Engineer: The target is an integrase arm-type DNA-binding domain-containing protein from Rhodobacterales.

Target sequence: MPSLRLTRKSVDALPLTTAGQEFYRDDILRGFGVRVGTRSKVFFAEGQVDRQTKRVSIGRADVIAVDVARKRALGLLSAMAAGRDPSADRRALRS

Starting nanobody, numbered sequentially: QVQLVESGGGLVQAGGSLRLSCGASGTISSIIYMGWYRQASGKQRELVASITSSGRKNYADSVKGRFTISRDNAKNTVYLQMNSLKPEDTAVYYCKAHIIISDDVYPYWGQGTQVTVSS

Predicted structure:
């Protein structure tokens, strides 16, 4: 999985796929990345909760700025490092 | 400075085979996409085959089952094995890559190599 510094310029330059998805990791914040599909690019945070890898989507690169997405990723990664599952927290709030 | 260099083109009889190579040289962090394109005289350049850093391959319908793309990441090289060649495969074949250099992504093209398939 390739790594680069995620910026507006570098994310814009990532080629869309012809099929499936490709994943790229941020060099600045470990666990922050972008998933590139055929039509869109989506930021994510990936960390471990109870020895299981969790990947949480943050937002589309055409809607949310990279630095905002990285800040949100830090919050999600901090929660996972403390043993919390952010997807479980979001379900609890909605239920 | 990054350069893509194609090799392996030439003249071949219909039904024959050729193997194209495209090597990338220079200071490279990662190659995230490599592909082969071709341009026949008087036509637009078209995608023939591509391969991503994850190994995902894609082929034009006209070459499926006859052409195989592969890559050697240690050598920064992509290959196109072309079998059962037809006169309509005659074209200049170009290598393209999207390459990470110093945390930015750049597209590069090779100079092209001629493939001629005689009947």
């Amino acid at each position: 999985m390739p790594s680069l510094r995620l910026t507006r310029k570098s994310v814009d330059a990532l080629p869309l796929t012809t099929a499936g998805q490709e994943f790229y990791r941020d060099d600045i914040l470990r666990g922050f990345g972008v998933r590139v599909g055929t039509r869109s690019k989506v930021f994510f945070a990936e960390g471990q909760v109870d020895r299981q890898t969790k990947r949480v989507s943050i937002g589309r690169a055409d809607v949310i700025a990279v630095d905002v997405a990285r800040k949100r990723a830090l919050g999600l990664l901090s929660a996972m490092a403390a043993g919390r599952d952010p997807s479980a927290d979001r379900r609890a709030l909605r239920s | 400075q990054v350069q893509l260099v194609e090799s392996g083109g030439g003249l071949v009889q219909a039904g024959g085979s050729l193997r194209l190579s495209c090597g990338a040289s220079g200071t490279i962090s990662s190659i995230i996409y490599m592909g082969w394109y071709r341009q026949a005289s008087g036509k637009q350049r078209e995608l023939v085959a591509s391969i991503t850093s994850s190994g995902r391959k894609n082929y034009a319908d006209s070459v499926k089952g006859r052409f195989t793309i592969s890559r050697d990441n240690a050598k920064n090289t992509v290959y196109l094995q072309m079998n059962s060649l037809k006169p309509e495969d005659t074209a200049v074949y170009y290598c393209k890559a999207h390459i990470i250099i110093s945390d930015d992504v750049y597209p590069y093209w090779g100079q092209g190599t001629q493939v001629t398939v005689s009947s």

Analyst: All structures and binding outcomes here are computed predictions, not measurements.

Engineer: The first step is I to W at position 32, in the binder's CDR1. What happens?

Analyst: I32 rests against the target's P2, P15 and Y24. With tryptophan, predicted binding is far weaker, and no reliable pose emerges. The large indole may not fit the space among those rings. The starting design remains the parent, the best so far.

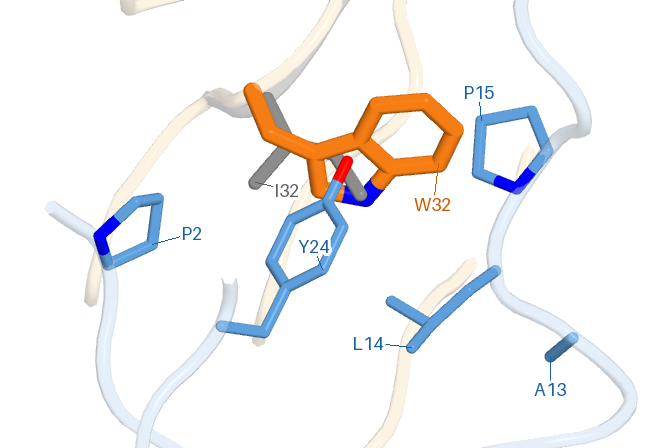
I to W at position 32, overlaid on the parent's pose near P2, P15 and Y24, with the old side chain gray, the new one orange and target residues blue. The close-ups each come from a single predicted structure, whose polar contacts are dashed; the text counts only contacts that most of the models share.

Engineer: What about S to R at position 30, also in CDR1?

Analyst: S30 only grazes the target's P2. The variant scores below the parent and is dropped. Its placement on the target is uncertain, so the contacts offer no explanation.

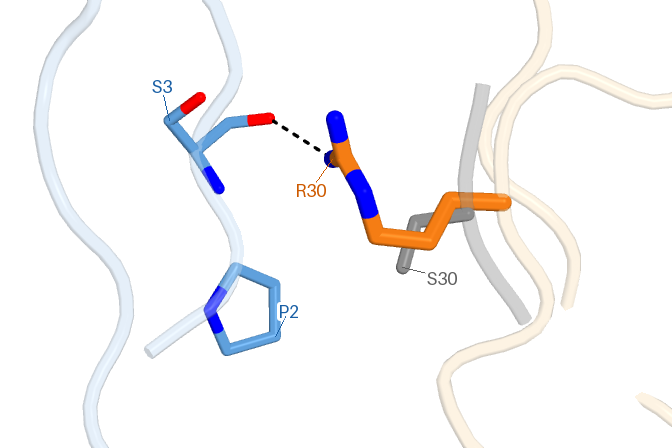
S to R at position 30, beside the target's P2 and S3.

Engineer: Next come two CDR3 mutations together, I to W at position 100 and D to E at position 104.

Analyst: I100 lies against the target's L4, while D104 brushes K9 and S10. The predicted effect is strongly negative, so neither is kept. There is no dependable pose. Tryptophan might crowd L4, but this step cannot separate the two mutations.

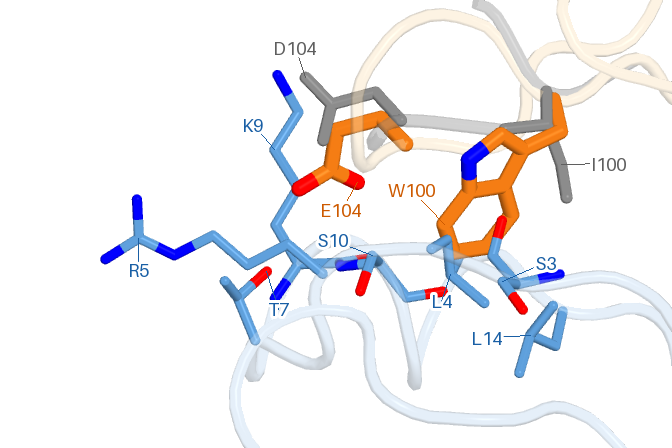
I to W at position 100 and D to E at position 104, overlaid on the parent's pose near the target's L4, K9 and S10.

Engineer: And S to A at position 53, in CDR2?

Analyst: S53 makes only glancing contact with the target's P2. The score is essentially unchanged, and the parent stays. Alanine does settle against P2, but trading a hydroxyl for that small nonpolar contact seems to matter little.

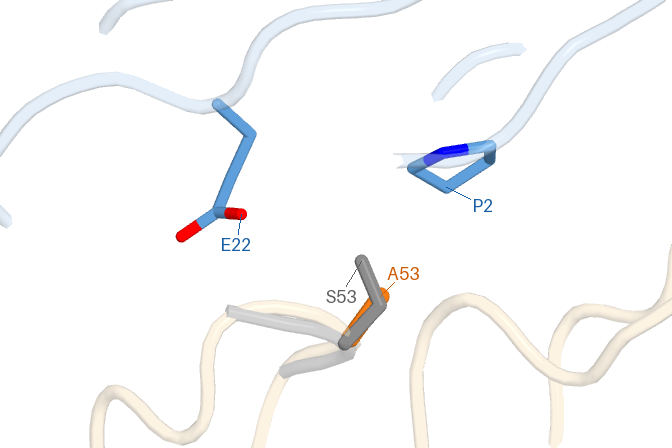
S to A at position 53, with the target's P2 and E22.

Engineer: Its neighbor is next: T to F at position 52.

Analyst: T52 sits against the target's E22 and hydrogen-bonds to it. Predicted binding becomes much stronger, making this the new parent. Phenylalanine gives up the hydrogen bond but stays against E22 and also reaches P15 and T17. Covering the proline ring and the nearby nonpolar surface probably outweighs the lost bond.

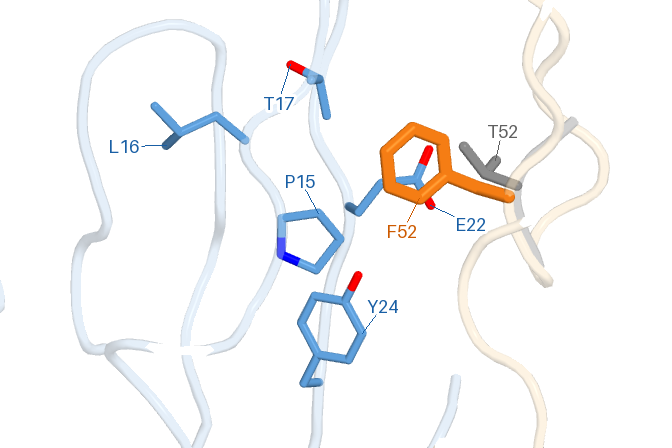
T to F at position 52, among the target's P15, T17 and E22.

Engineer: How about I to Y at position 32 with H to N at position 98, in CDR3?

Analyst: I32 contacts the target's P2, P15 and Y24, and H98 also leans on P15. The pair scores far below the parent and is discarded. No trustworthy pose results. Tyrosine could crowd the site, as tryptophan may have, and asparagine offers P15 no ring, but either could be responsible.

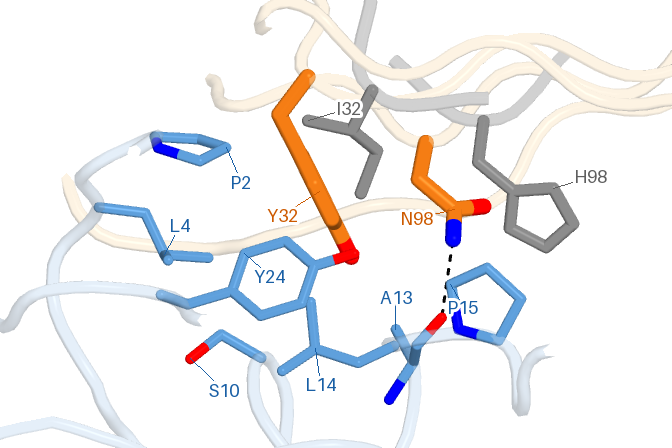
I to Y at position 32 and H to N at position 98, near the target's P2, P15 and Y24.

Engineer: Back in CDR2, what does S to A at position 54 do?

Analyst: S54 donates a hydrogen bond to the target's E22. Here the predicted effect is sharply negative, and serine stays. Alanine hardly reaches E22, and although the binder's R56 now lies against that glutamate, it does not compensate. The carboxylate likely needs this hydroxyl partner, perhaps especially now that position 52 supplies none.

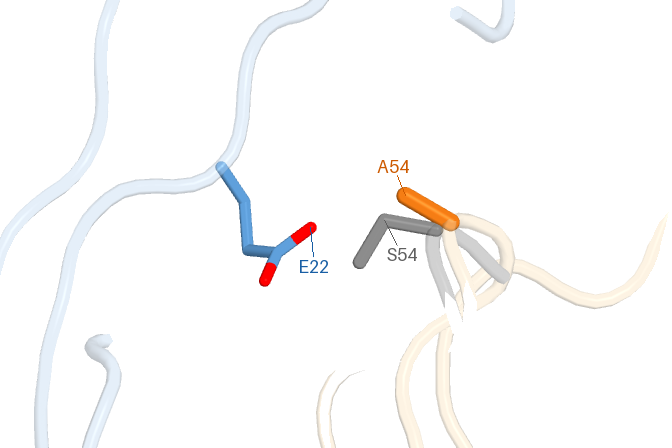
S to A at position 54, next to the target's E22.

Engineer: Now take H to Y at position 98.

Analyst: H98 rests on the target's P15. Tyrosine scores above the parent and is carried forward with F52. It rests on the same proline, while the binder's R56 gains packing against E22. Proline rings stack well on aromatic faces, so the broader ring may simply be a better partner.

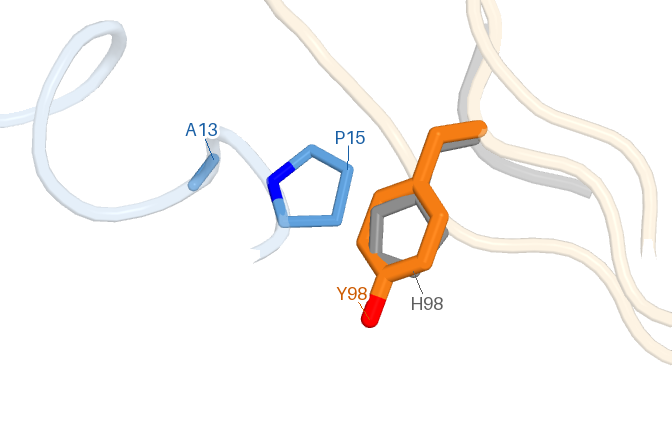
H to Y at position 98, by the target's A13 and P15.

Engineer: What follows from S to L at position 53 plus D to W at position 104?

Analyst: S53 skims the target's P2, and in this parent D104 lies against K9 and forms a salt bridge with it. Predicted binding is much weaker, so both are left behind. Leucine contacts P2 and tryptophan contacts K9, but the salt bridge is gone. Either the lost charge or the added bulk could account for it.

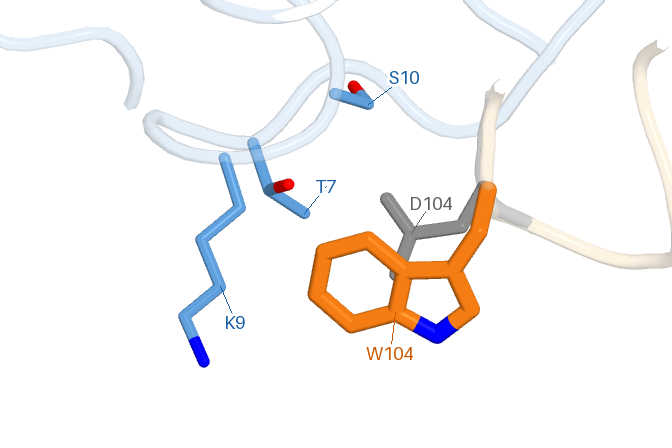
D to W at position 104, near the target's T7, K9 and S10.

Engineer: Then there is R to V at position 56 in CDR2, with Y to K at position 106 in CDR3.

Analyst: R56 lies along the target's G20 and E22, hydrogen-bonds to the Q21 backbone and forms a salt bridge with E22. Y106 just brushes K9. Together the mutations score below the parent, which stands. Valine only grazes A19 and E22, K106 finds no lasting contact, and the binder's D104 stops packing against K9. Losing arginine's polar network is a plausible cause, though a new lysine near the target's K9 could also contribute.

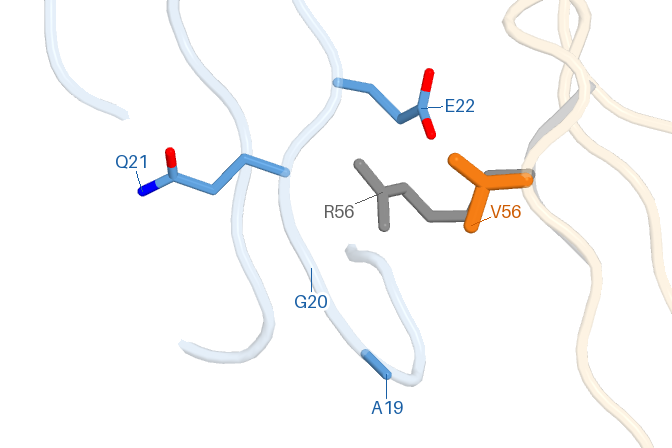
R to V at position 56, alongside the target's A19, G20, Q21 and E22.

Engineer: What about I to L at position 32?

Analyst: I32 currently touches the target's P2 and Y24. The variant scores far below the parent, so isoleucine remains. Leucine touches the same residues, so the contacts don't explain the drop. Since the aromatic variants also fared poorly, I infer that the site depends on isoleucine's particular shape, branched close to the backbone.

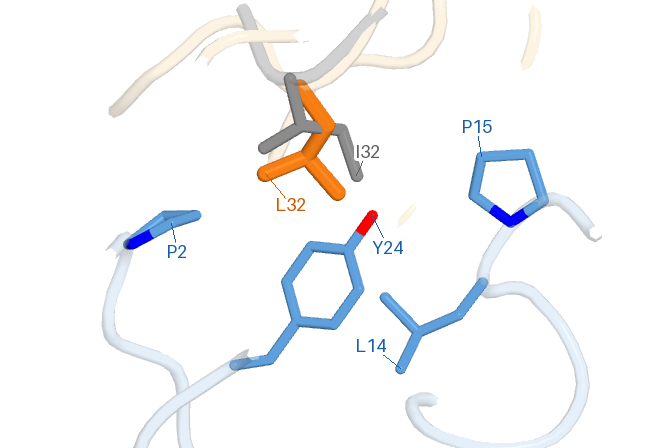
I to L at position 32, among the target's P2, P15 and Y24.

Engineer: The next step combines F to N at position 52 and D to E at position 104.

Analyst: F52 covers the target's P15, T17 and E22, and D104 has its salt bridge to K9. The predicted effect is heavily negative, and the parent is unchanged. Asparagine contacts and hydrogen-bonds to E22, much as threonine did, but leaves P15 and T17. E104 scarcely touches K9, and the binder's R56 loses its packing on E22. I suspect the missing ring, though this pair alone cannot establish that.

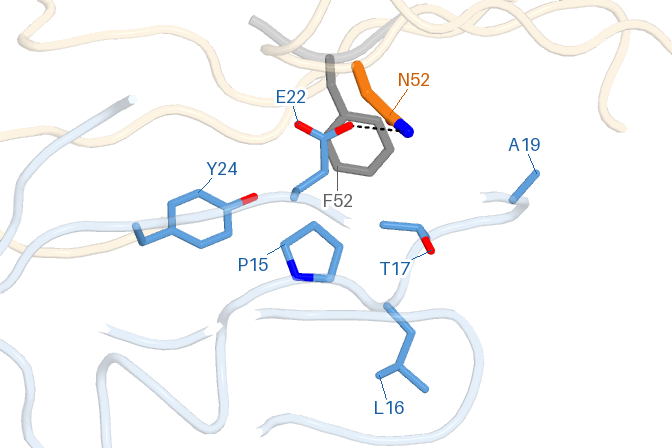
F to N at position 52, near the target's P15, T17 and E22.

Engineer: And N to V at position 58, in CDR2?

Analyst: N58 hydrogen-bonds to the target's T18. Predicted binding is weaker with valine, so it is not kept. Valine cannot make that bond and barely meets T18, and the binder's F52 loses contact with P15. The bond may help hold CDR2 where the ring can reach the proline.

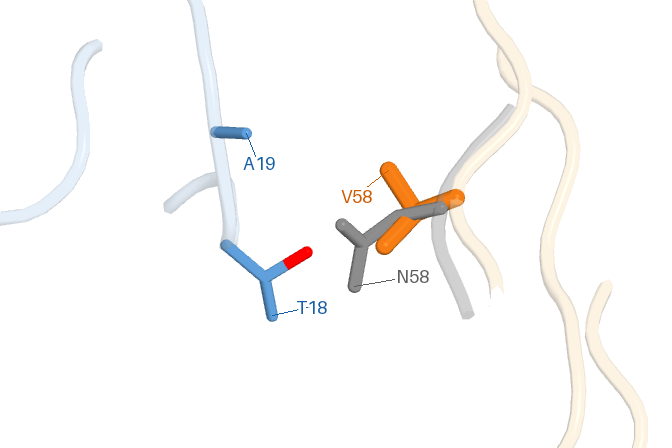
N to V at position 58, beside the target's T18 and A19.

Engineer: What does D to E at position 104 do by itself?

Analyst: D104 is still paired with the target's K9. The variant scores about level with the parent, which keeps its place. Glutamate only skims T7, K9 and S10, while the binder's D103 picks up contact with L4. The K9 salt bridge therefore looks dispensable, and the large drop when this mutation accompanied N52 probably came from replacing phenylalanine.

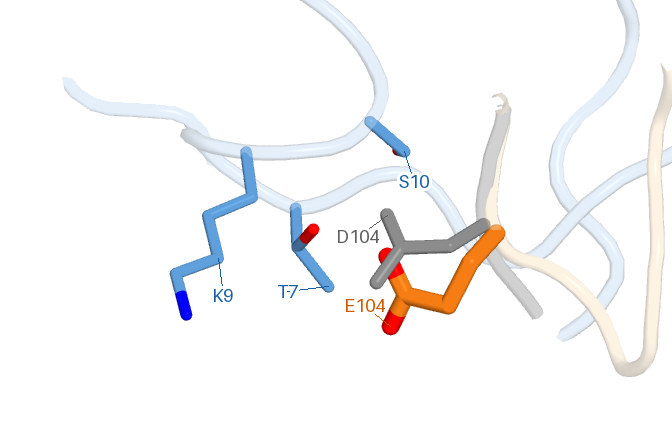
D to E at position 104, with the target's T7, K9 and S10.

Engineer: Next, S to R at position 30 together with D to G at position 103, in CDR3.

Analyst: S30 has no steady contact in this parent. D103 lies against the target's R5, but also near the like-charged D27. The predicted effect is positive, and both mutations enter the new parent. R30 reaches P2, G103 makes a backbone-to-backbone hydrogen bond with R5, and the binder's D104 leaves K9 for a salt bridge with R5. Removing a carboxylate near D27 may relieve repulsion, and glycine may let the loop settle. Still, R30 alone scored below an earlier parent and G103 is untested alone, so neither can take the credit.

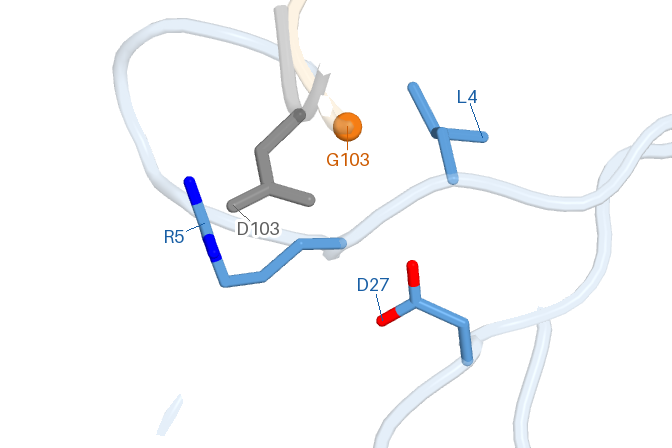
D to G at position 103, near the target's L4, R5 and D27.

Engineer: How does F to K at position 52 fare?

Analyst: F52 spans the target's P15, T17 and E22. Lysine makes predicted binding far weaker and is dropped. It contacts T17 and E22 but misses P15, and forms no salt bridge. The binder also loses packing of R30 on P2, Y33 on P15 and N58 on T18. As with threonine and asparagine, a side chain that fails to cover P15 seems a poorer fit.

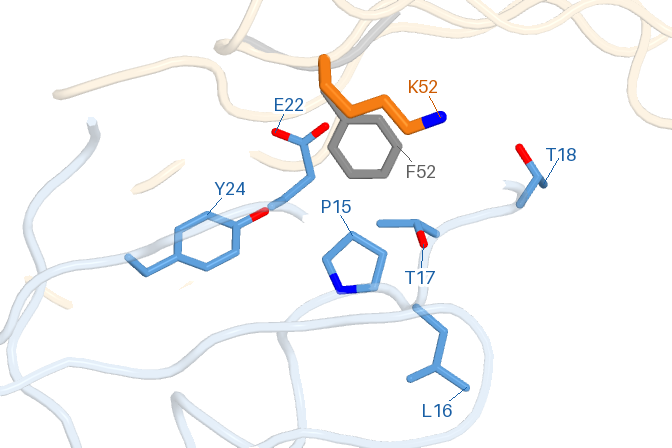
F to K at position 52, among the target's P15, T17, T18 and E22.

Engineer: And Y to G at position 98?

Analyst: Y98 sits on the target's P15. Glycine scores far below the parent, so tyrosine is retained. G98 has no stable contact, and the binder's I100 comes away from L4. The ring probably both covers the proline and supports the shape of CDR3.

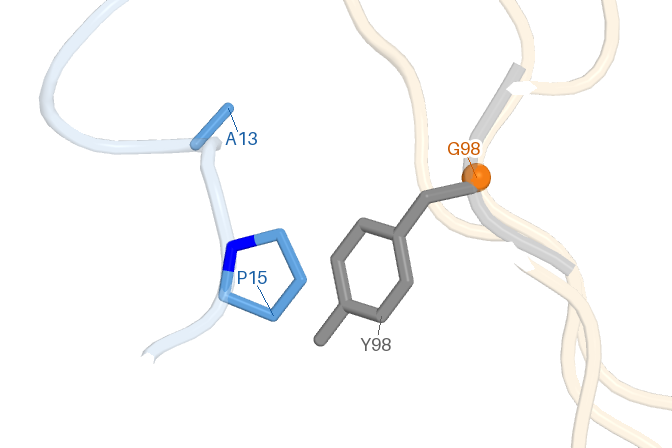
Y to G at position 98, by the target's A13 and P15.

Engineer: Which design comes out best overall?

Analyst: The one carrying R30, F52, Y98 and G103. It scores far above the starting nanobody, and its interface is predicted with confidence.

Final sequence: QVQLVESGGGLVQAGGSLRLSCGASGTISRIIYMGWYRQASGKQRELVASIFSSGRKNYADSVKGRFTISRDNAKNTVYLQMNSLKPEDTAVYYCKAYIIISGDVYPYWGQGTQVTVSS

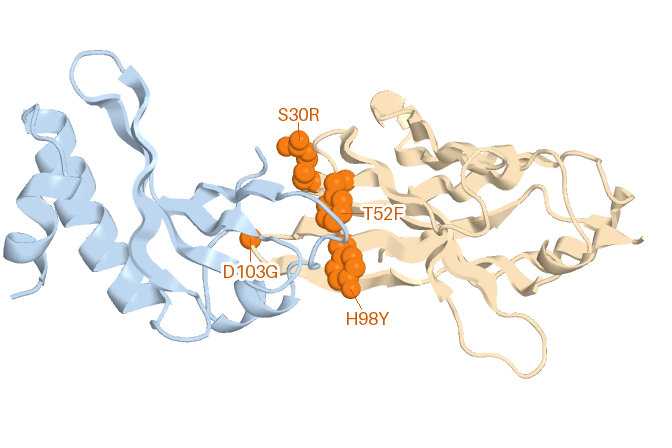
The whole final complex, with the target pale blue, the binder pale orange and side chains that differ from the start as orange spheres.

Engineer: So what does this target want from a binder?

Analyst: The predictions favor aromatic rings around the target's P15, supplied by the binder's F52 and Y98 alongside Y33. They favor isoleucine at position 32 against P2 and Y24. The target's loop and strand from T18 to E22 suit polar partners: the S54 hydroxyl for E22, the N58 amide for T18, and probably R56 for E22 and the Q21 backbone.

In CDR3, the best model has nonpolar I100 and V105 on the target's L4 and A13, with G103 and acidic D104 engaging R5. G103 and R30, which touches P2, are supported only as a pair. Alanine at position 53 and glutamate at position 104 were tolerated in earlier parents.

The predictions argue against reshaping position 32, even to leucine, removing the rings at positions 52 and 98, or stripping the hydrogen-bonding groups from positions 54 and 58. More tentatively, they discourage tryptophan at positions 100 and 104 and a negative charge near the target's D27.